# Reading the interface of a minibinder and a ribosomal subunit interface protein

The target, ribosomal subunit interface protein from Flavobacterium (possibly one domain of it): MQVTIHTDNHIENSDRRETYFNEVINQKLKRFDDFITALEVHVTDENSKDRTGNADIRCQIEARINGKSPLSATCHADTVEKAIGGCIEKIKHALEHTYDKMRSH

The starting binder, 72 residues long: NSERNRKLYKRRLSYIREDAIEEKRKNGRINMKALKDLLELVLSLVEDDPEEIREEMRRIAREIIEEAKRLN

The two are predicted to dock like this:
């Protein structure tokens, strides 16, 4: 499947970490390859200007499905990795529900 | 195919370890929270593999964390 990752300007380490994220996404969602046409990931730092220093990273994943309305999931965490990981699990569960209803198993 | 996955997982964990060592060298410290979360994310890939492989990958990840702690 085609995966696009958009990160906020304030988020560092995009090159190598995007490679890791892309690999994890493709492997965890591999069984949906014939179902998903495109997957878009948006990562933003909600507290980049917060003087308290508490991190609030928001991840949103939208999965485009062949012939159907897209599925979406959102997760907040204090690291990019955890926000993406939680969001992957949420979109995976949504896809499993939809996919199982469409395919006999 | 589980044996091929074992080699692939080990290589990915080794790259994460080397990235952490380089982060220490370049920035003077390792972001331990990000490292632990990245390792946990990669470990989620082995959830469907045999227990032997899952235990091995968890052990390797723990060793990476302990090494990073010593470097910090």
């Amino acid at each position: 499947m085609q995966v696009t990752i958009h990160t906020d300007n304030h988020i560092e380490n995009s090159d190598r970490r995007e490679t890791y994220f892309n690999e994890v996404i493709n492997q965890k969602l591999k069984r949906f390859d014939d179902f998903i046409t495109a997957l878009e990931v948006h990562v933003t730092d909600e507290n980049s200007k917060d003087r308290t220093g508490n991190a609030d990273i928001r991840c949103q994943i939208e999965a485009r499905i062949n012939g159907k309305s897209p599925l979406s999931a959102t997760c907040h965490a204090d690291t990019v990795e955890k926000a993406i990981g939680g969001c992957i699990e949420k979109i995976k569960h949504a896809l499993e529900h939809t996919y199982d209803k469409m395919r006999s198993h | 195919n589980s044996e091929r996955n074992r080699k692939l997982y080990k290589r990915r964990l080794s790259y994460i370890r080397e990235d952490a060592i380089e982060e220490k060298r370049k920035n003077g410290r390792i972001n331990m929270k990000a490292l632990k979360d990245l390792l946990e994310l990669v470990l989620s890939l082995v959830e469907d593999d045999p227990e032997e492989i899952r235990e091995e990958m968890r052990r390797i990840a723990r060793e990476i964390i302990e090494e990073a702690k010593r470097l910090n």

The site is largely helical, spanning target residues from Arg16 to Lys28 along with Glu81 and Lys82, with the loop residues Asp78 and Thr79 nearby. The binder meets it with helices 1 and 2. Every structure and binding outcome here is a computer prediction, not a measurement. Each mutant is made from, and compared with, the baseline: the best design up to that point.

## I16E

Binder Ile16, in helix 1, rests against target Tyr20. What happens when it becomes glutamate?

The mutant is predicted to bind far more weakly, and the model cannot place it reliably. A charged carboxylate is probably a poor replacement for a hydrocarbon against the aromatic ring.

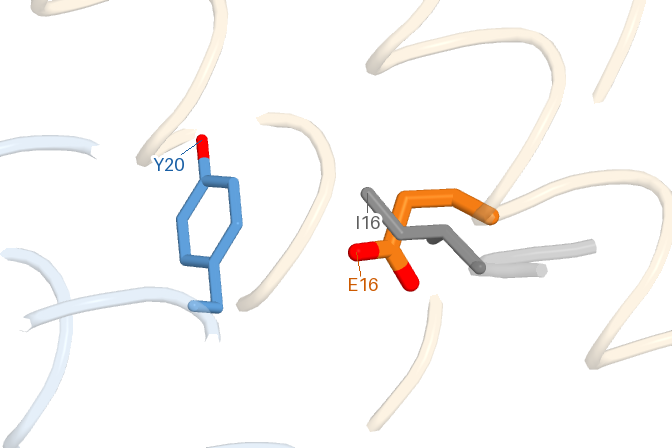
I16E beside target Tyr20, with the old side chain gray, the new one orange and target residues blue. The close-ups each come from a single predicted structure, whose polar contacts are dashed; the text follows the consensus of the predictions, so the two can differ.

## L45Y

In helix 2, binder Leu45 lies against target Val24, Gln27 and Lys28. How does tyrosine fare there?

It ranks lower, with no dependable binding arrangement. The rigid, bulky ring may fit this patch less well than leucine.

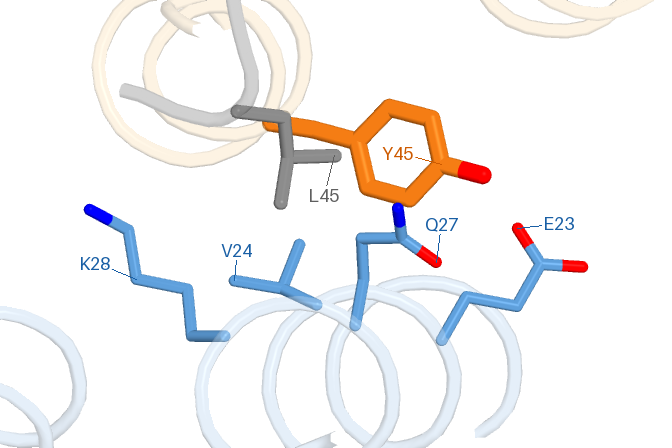
L45Y with target Glu23, Val24, Gln27 and Lys28.

## R12L + A34Q

Binder Arg12, in helix 1, forms a salt bridge with target Glu23 and a hydrogen bond to Gln27, while Ala34 in helix 2 only grazes target Glu81. What follows from leucine and glutamine in their places?

This mutant is predicted to bind more tightly and becomes the baseline. Leu12 sits against target Glu23, and Gln34 still just brushes Glu81. Binder Leu8 now reaches target Gln27, and binder Asp19 gains a salt bridge with target Arg17 while losing a hydrogen bond to Tyr20. Nonpolar packing may suit helix 1 better, but neither substitution can be credited alone.

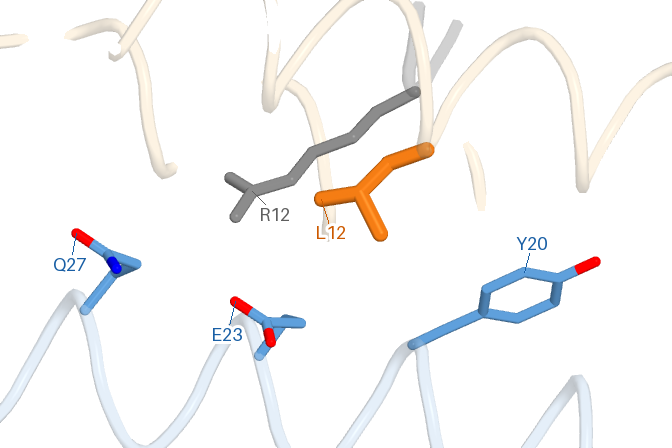
R12L with target Tyr20, Glu23 and Gln27.

## D19P + L41E

Binder Asp19, in helix 1, pairs with target Arg16 and Arg17; Leu41, in helix 2, covers target Phe21 and Val24. What do proline and glutamate do here?

The mutant ranks far lower, and its position on the target is uncertain. Either substitution could be responsible: proline removes the salt bridges and tends to disrupt helices, while glutamate brings charge to a hydrophobic patch.

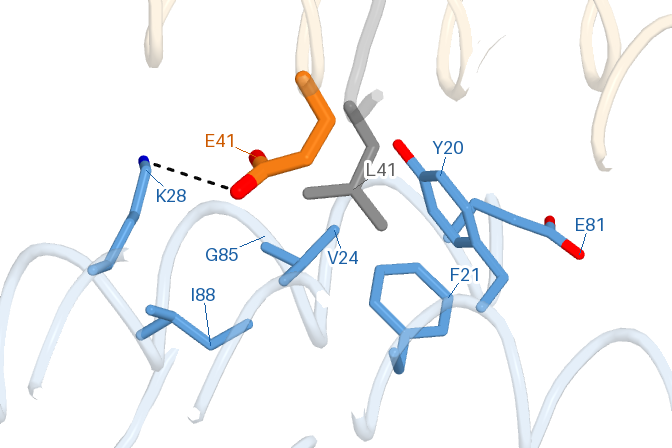
L41E with target Tyr20, Phe21, Val24, Lys28, Glu81, Gly85 and Ile88.

## D37E + L45F

Binder Asp37, in helix 2, hydrogen-bonds to target Thr79, touches Lys82 and lies near the like-charged Asp78. Leu45 still meets target Val24, Gln27 and Lys28. How does the design respond to glutamate at 37 and phenylalanine at 45?

Predicted binding is much weaker, and no trustworthy complex emerges. A ring at 45 is suspect, given the tyrosine result, but the longer acid at 37 might also disturb the contact with Thr79.

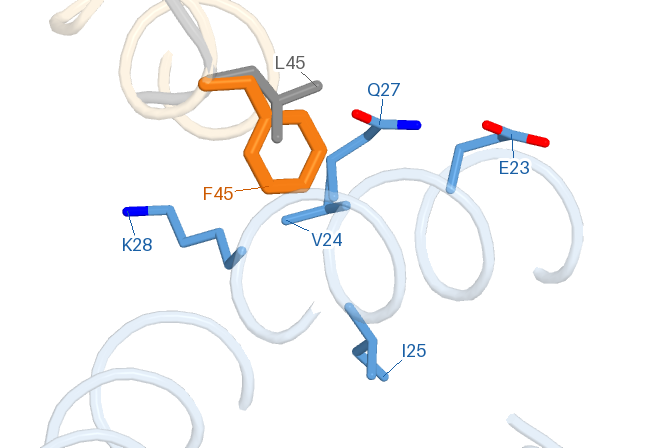
L45F, overlaid on the baseline's pose, with target Glu23, Val24, Ile25, Gln27 and Lys28.

## E18V

Binder Glu18, in helix 1, makes only glancing contact with target Arg16. What does valine change?

The rank is about the same, so the baseline stays. Val18 has no lasting contact with the target, and the glutamate apparently contributes little in this design.

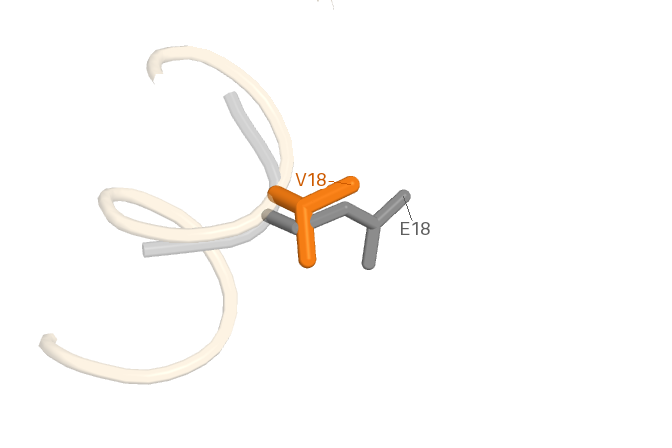
E18V, with no target residue close enough to draw.

## R4E

Binder Arg4, near the start of helix 1, has no consistent contact with the target. What is the effect of reversing its charge?

The mutant is predicted to bind far more tightly and is the new baseline. Glu4 stays off the target too, but binder Asn5 gains a hydrogen bond to target Gln27, Leu8 reaches target Glu23, and Leu12 reaches target Val24. Backbone hydrogen bonds linking binder Tyr15 and Ile16 with target Tyr20 disappear.

Direct contacts do not explain the gain. An acid may stabilize the helix's N-terminal end or ease repulsion among its many basic residues.

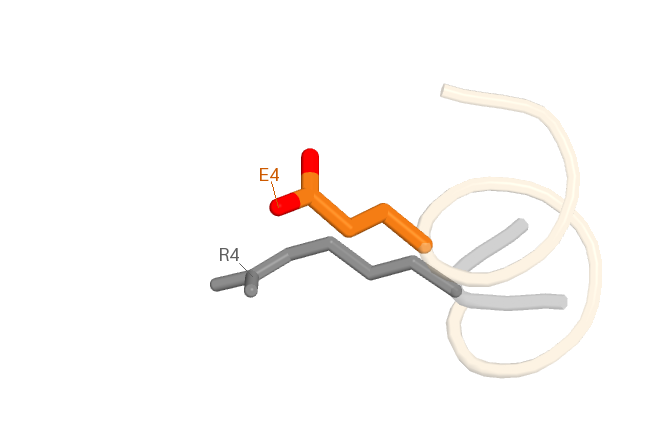
R4E, with no target residue near enough to show.

## L38D

Binder Leu38, in helix 2, nestles against target Tyr20, Phe21 and Glu81 and has a backbone hydrogen bond with Tyr20. How does aspartate compare?

It ranks far lower. The binder docks differently, with Asp38 hardly reaching Tyr20. A short, charged side chain probably cannot cover the aromatic rings, and Glu81 may repel it.

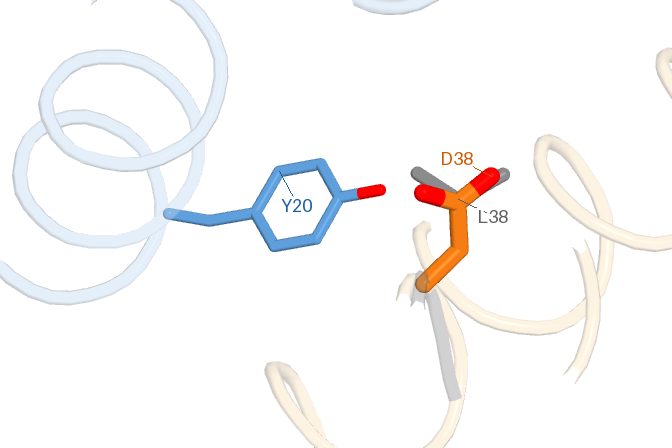
L38D beside target Tyr20, with the old binder overlaid on the mutant.

## L41F

Binder Leu41 now contacts target Tyr20, Phe21 and Val24. What happens with phenylalanine?

Much weaker binding is predicted, and the model finds no convincing placement. Both residues are hydrophobic, so shape is the likely problem: the space may be too tight for a ring.

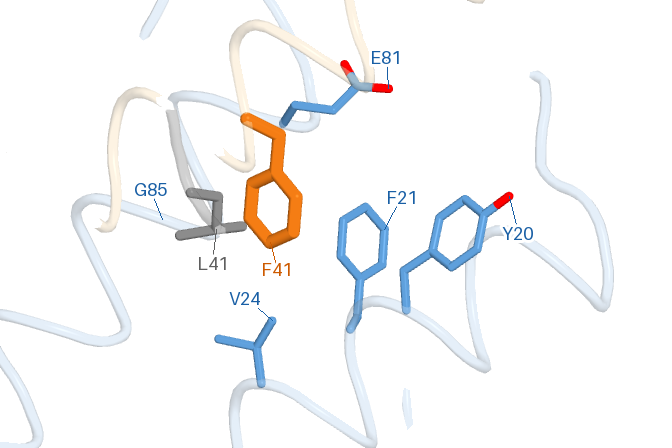
L41F with target Tyr20, Phe21, Val24, Glu81 and Gly85.

## I16V

Binder Ile16 still leans on target Tyr20. What does shortening it to valine do?

The mutant ranks level with the baseline and is not kept. Val16 preserves the contact. Set beside the glutamate result, this suggests that nonpolar character matters more here than one extra carbon.

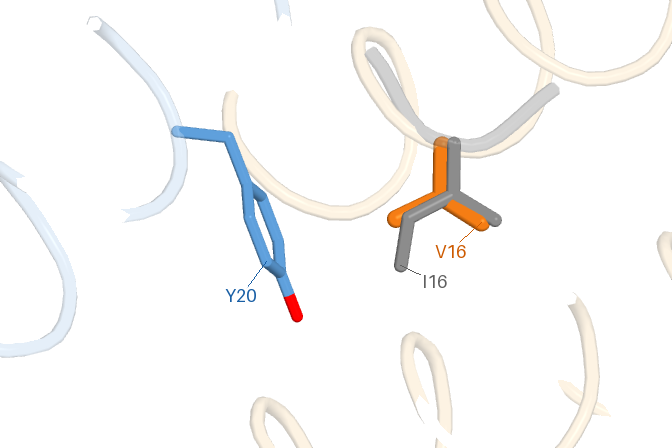
I16V beside target Tyr20.

## L12D

Binder Leu12 now lies across target Tyr20, Glu23 and Val24. How does aspartate fare in its place?

This mutant is predicted to bind far more weakly. The binder shifts, bringing Asp12 against target Pro70 and into hydrogen bonds with Ser72, while binder Asn5 and Leu8 lose their contacts with target Gln27, and Leu8 also leaves Glu23. The acid probably sacrifices hydrophobic packing and is repelled by Glu23.

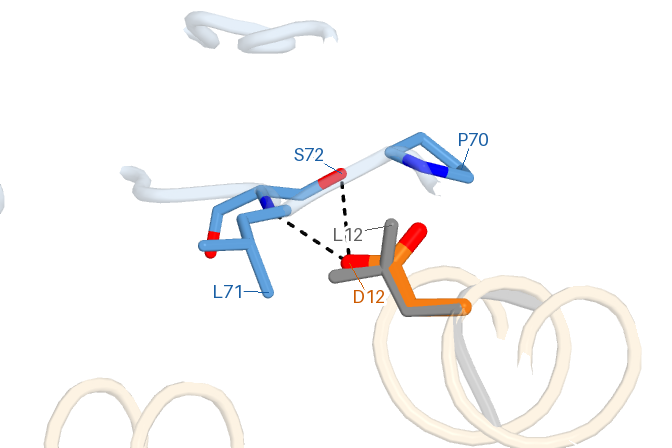
L12D with target Pro70, Leu71 and Ser72, the old binder overlaid on the mutant.

## L38M

Binder Leu38 touches target Tyr20, Phe21 and Glu81. What comes of methionine there?

The mutant ranks higher and takes over as the baseline. Met38 keeps the backbone hydrogen bond and the packing against Tyr20 and Glu81, though not Phe21, and binder Leu41 gains contact with target Glu81. Unlike aspartate, methionine is nonpolar, and its flexibility may let helix 2 settle more comfortably.

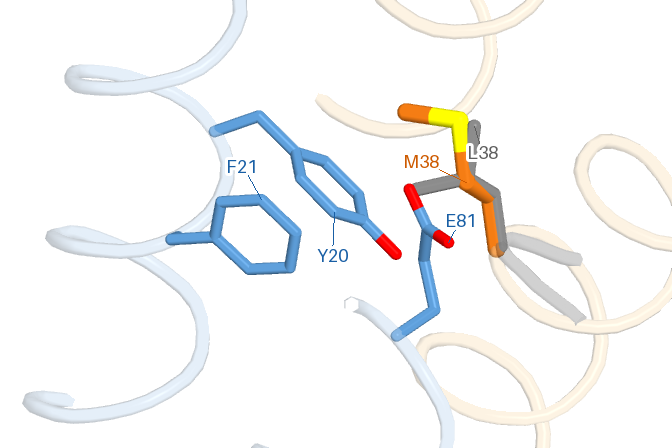
L38M with target Tyr20, Phe21 and Glu81.

## N27K + I30V

Binder Asn27, in helix 1, skims target Glu12, and Ile30 in the following loop has no regular target contact. What do lysine and valine bring?

Predicted binding is essentially unchanged, and neither is retained. Lys27 forms a salt bridge with target Glu12, but binder Lys26 loses its own, so one may simply replace the other. Val30 stays clear of the target. A new bridge between binder Glu23 and target Arg17 brings no evident net gain.

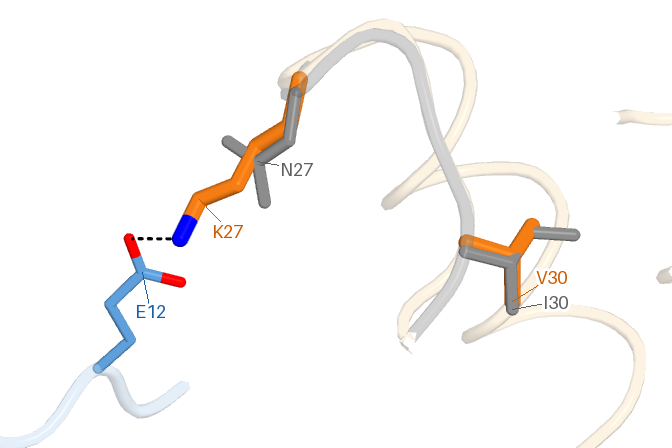
N27K + I30V with target Glu12.

## L45M

Binder Leu45 remains against target Val24, Gln27 and Lys28. How does methionine do?

The two designs rank about equally, so leucine stays. Met45 holds all three contacts, and binder Tyr15 picks up target Glu23. A flexible aliphatic chain seems to fit where the rings tried so far do not.

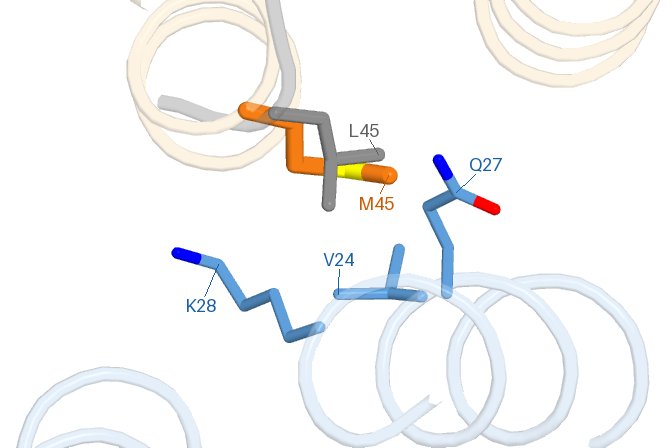
L45M with target Val24, Gln27 and Lys28.

## I16V with Met38 present

Binder Ile16 contacts target Tyr20 in this baseline as well. What does valine do now?

Again there is no clear change in rank, and isoleucine remains. Val16 still meets Tyr20, while binder Leu41 trades target Glu81 for Val24. Either branched side chain appears sufficient.

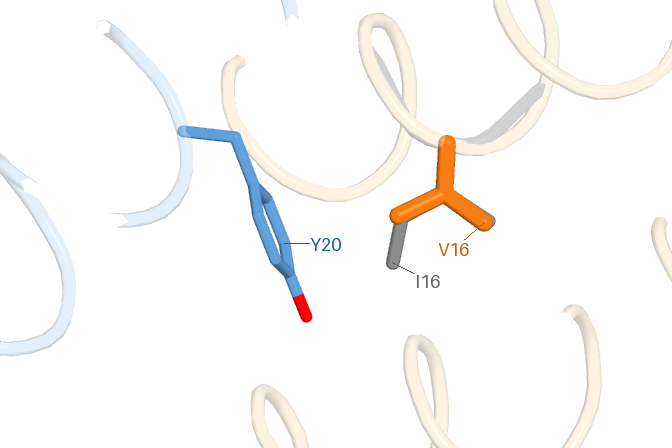
I16V next to target Tyr20.

## L35V

Binder Leu35, in helix 2, makes no sustained contact with the target. What follows from changing it to valine?

The mutant is predicted to bind about as well, and the baseline stands. Val35 is also out of contact, which probably explains the tolerance. Binder Glu23 gains a bridge to target Arg17, and binder Asp37 no longer lies close to target Asp78, with no apparent benefit.

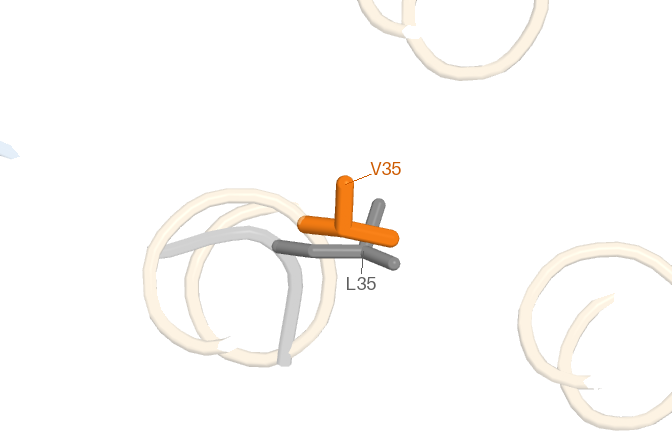
L35V, with no target residue within drawing range.

## The resulting design

The best design carries R4E + R12L + A34Q + L38M: NSEENRKLYKRLLSYIREDAIEEKRKNGRINMKQLKDMLELVLSLVEDDPEEIREEMRRIAREIIEEAKRLN

It is predicted to bind far more tightly than the starting binder, and its interface is modelled with confidence.

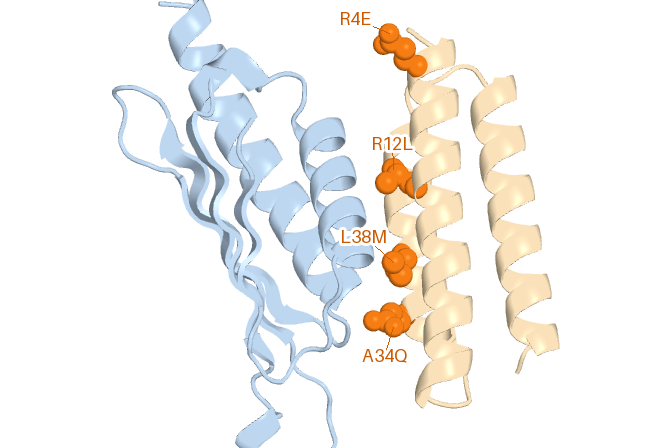
The whole final complex, with the target pale blue, the binder pale orange and side chains that differ from the start as orange spheres.

## What this target wants

The predictions favor aliphatic side chains around target Tyr20, Phe21 and Val24, supplied by binder positions 12, 16, 38, 41 and 45. Leucine suits 12 and 41, isoleucine or valine suits 16, methionine ranks above leucine at 38, and either of those serves at 45.

Polar contacts surround this core in the final model. Binder Arg11, Asp19, Lys26 and Lys33 pair with target Glu23, Arg17, Glu12 and Asp78, respectively. Binder Gln34 hydrogen-bonds to target Arg17 and Glu81, Asp37 to Thr79, and Ser44 to Lys28. Their individual worth is not isolated, and extra salt bridges do not reliably raise the rank. Away from the interface, the predictions strongly prefer glutamate to arginine at binder position 4.

They argue against acids at 12, 16 and 38, phenylalanine at 41 and tyrosine at 45. Proline at 19, glutamate at 37 or 41 and phenylalanine at 45 also call for caution, although each appears only in a double mutant.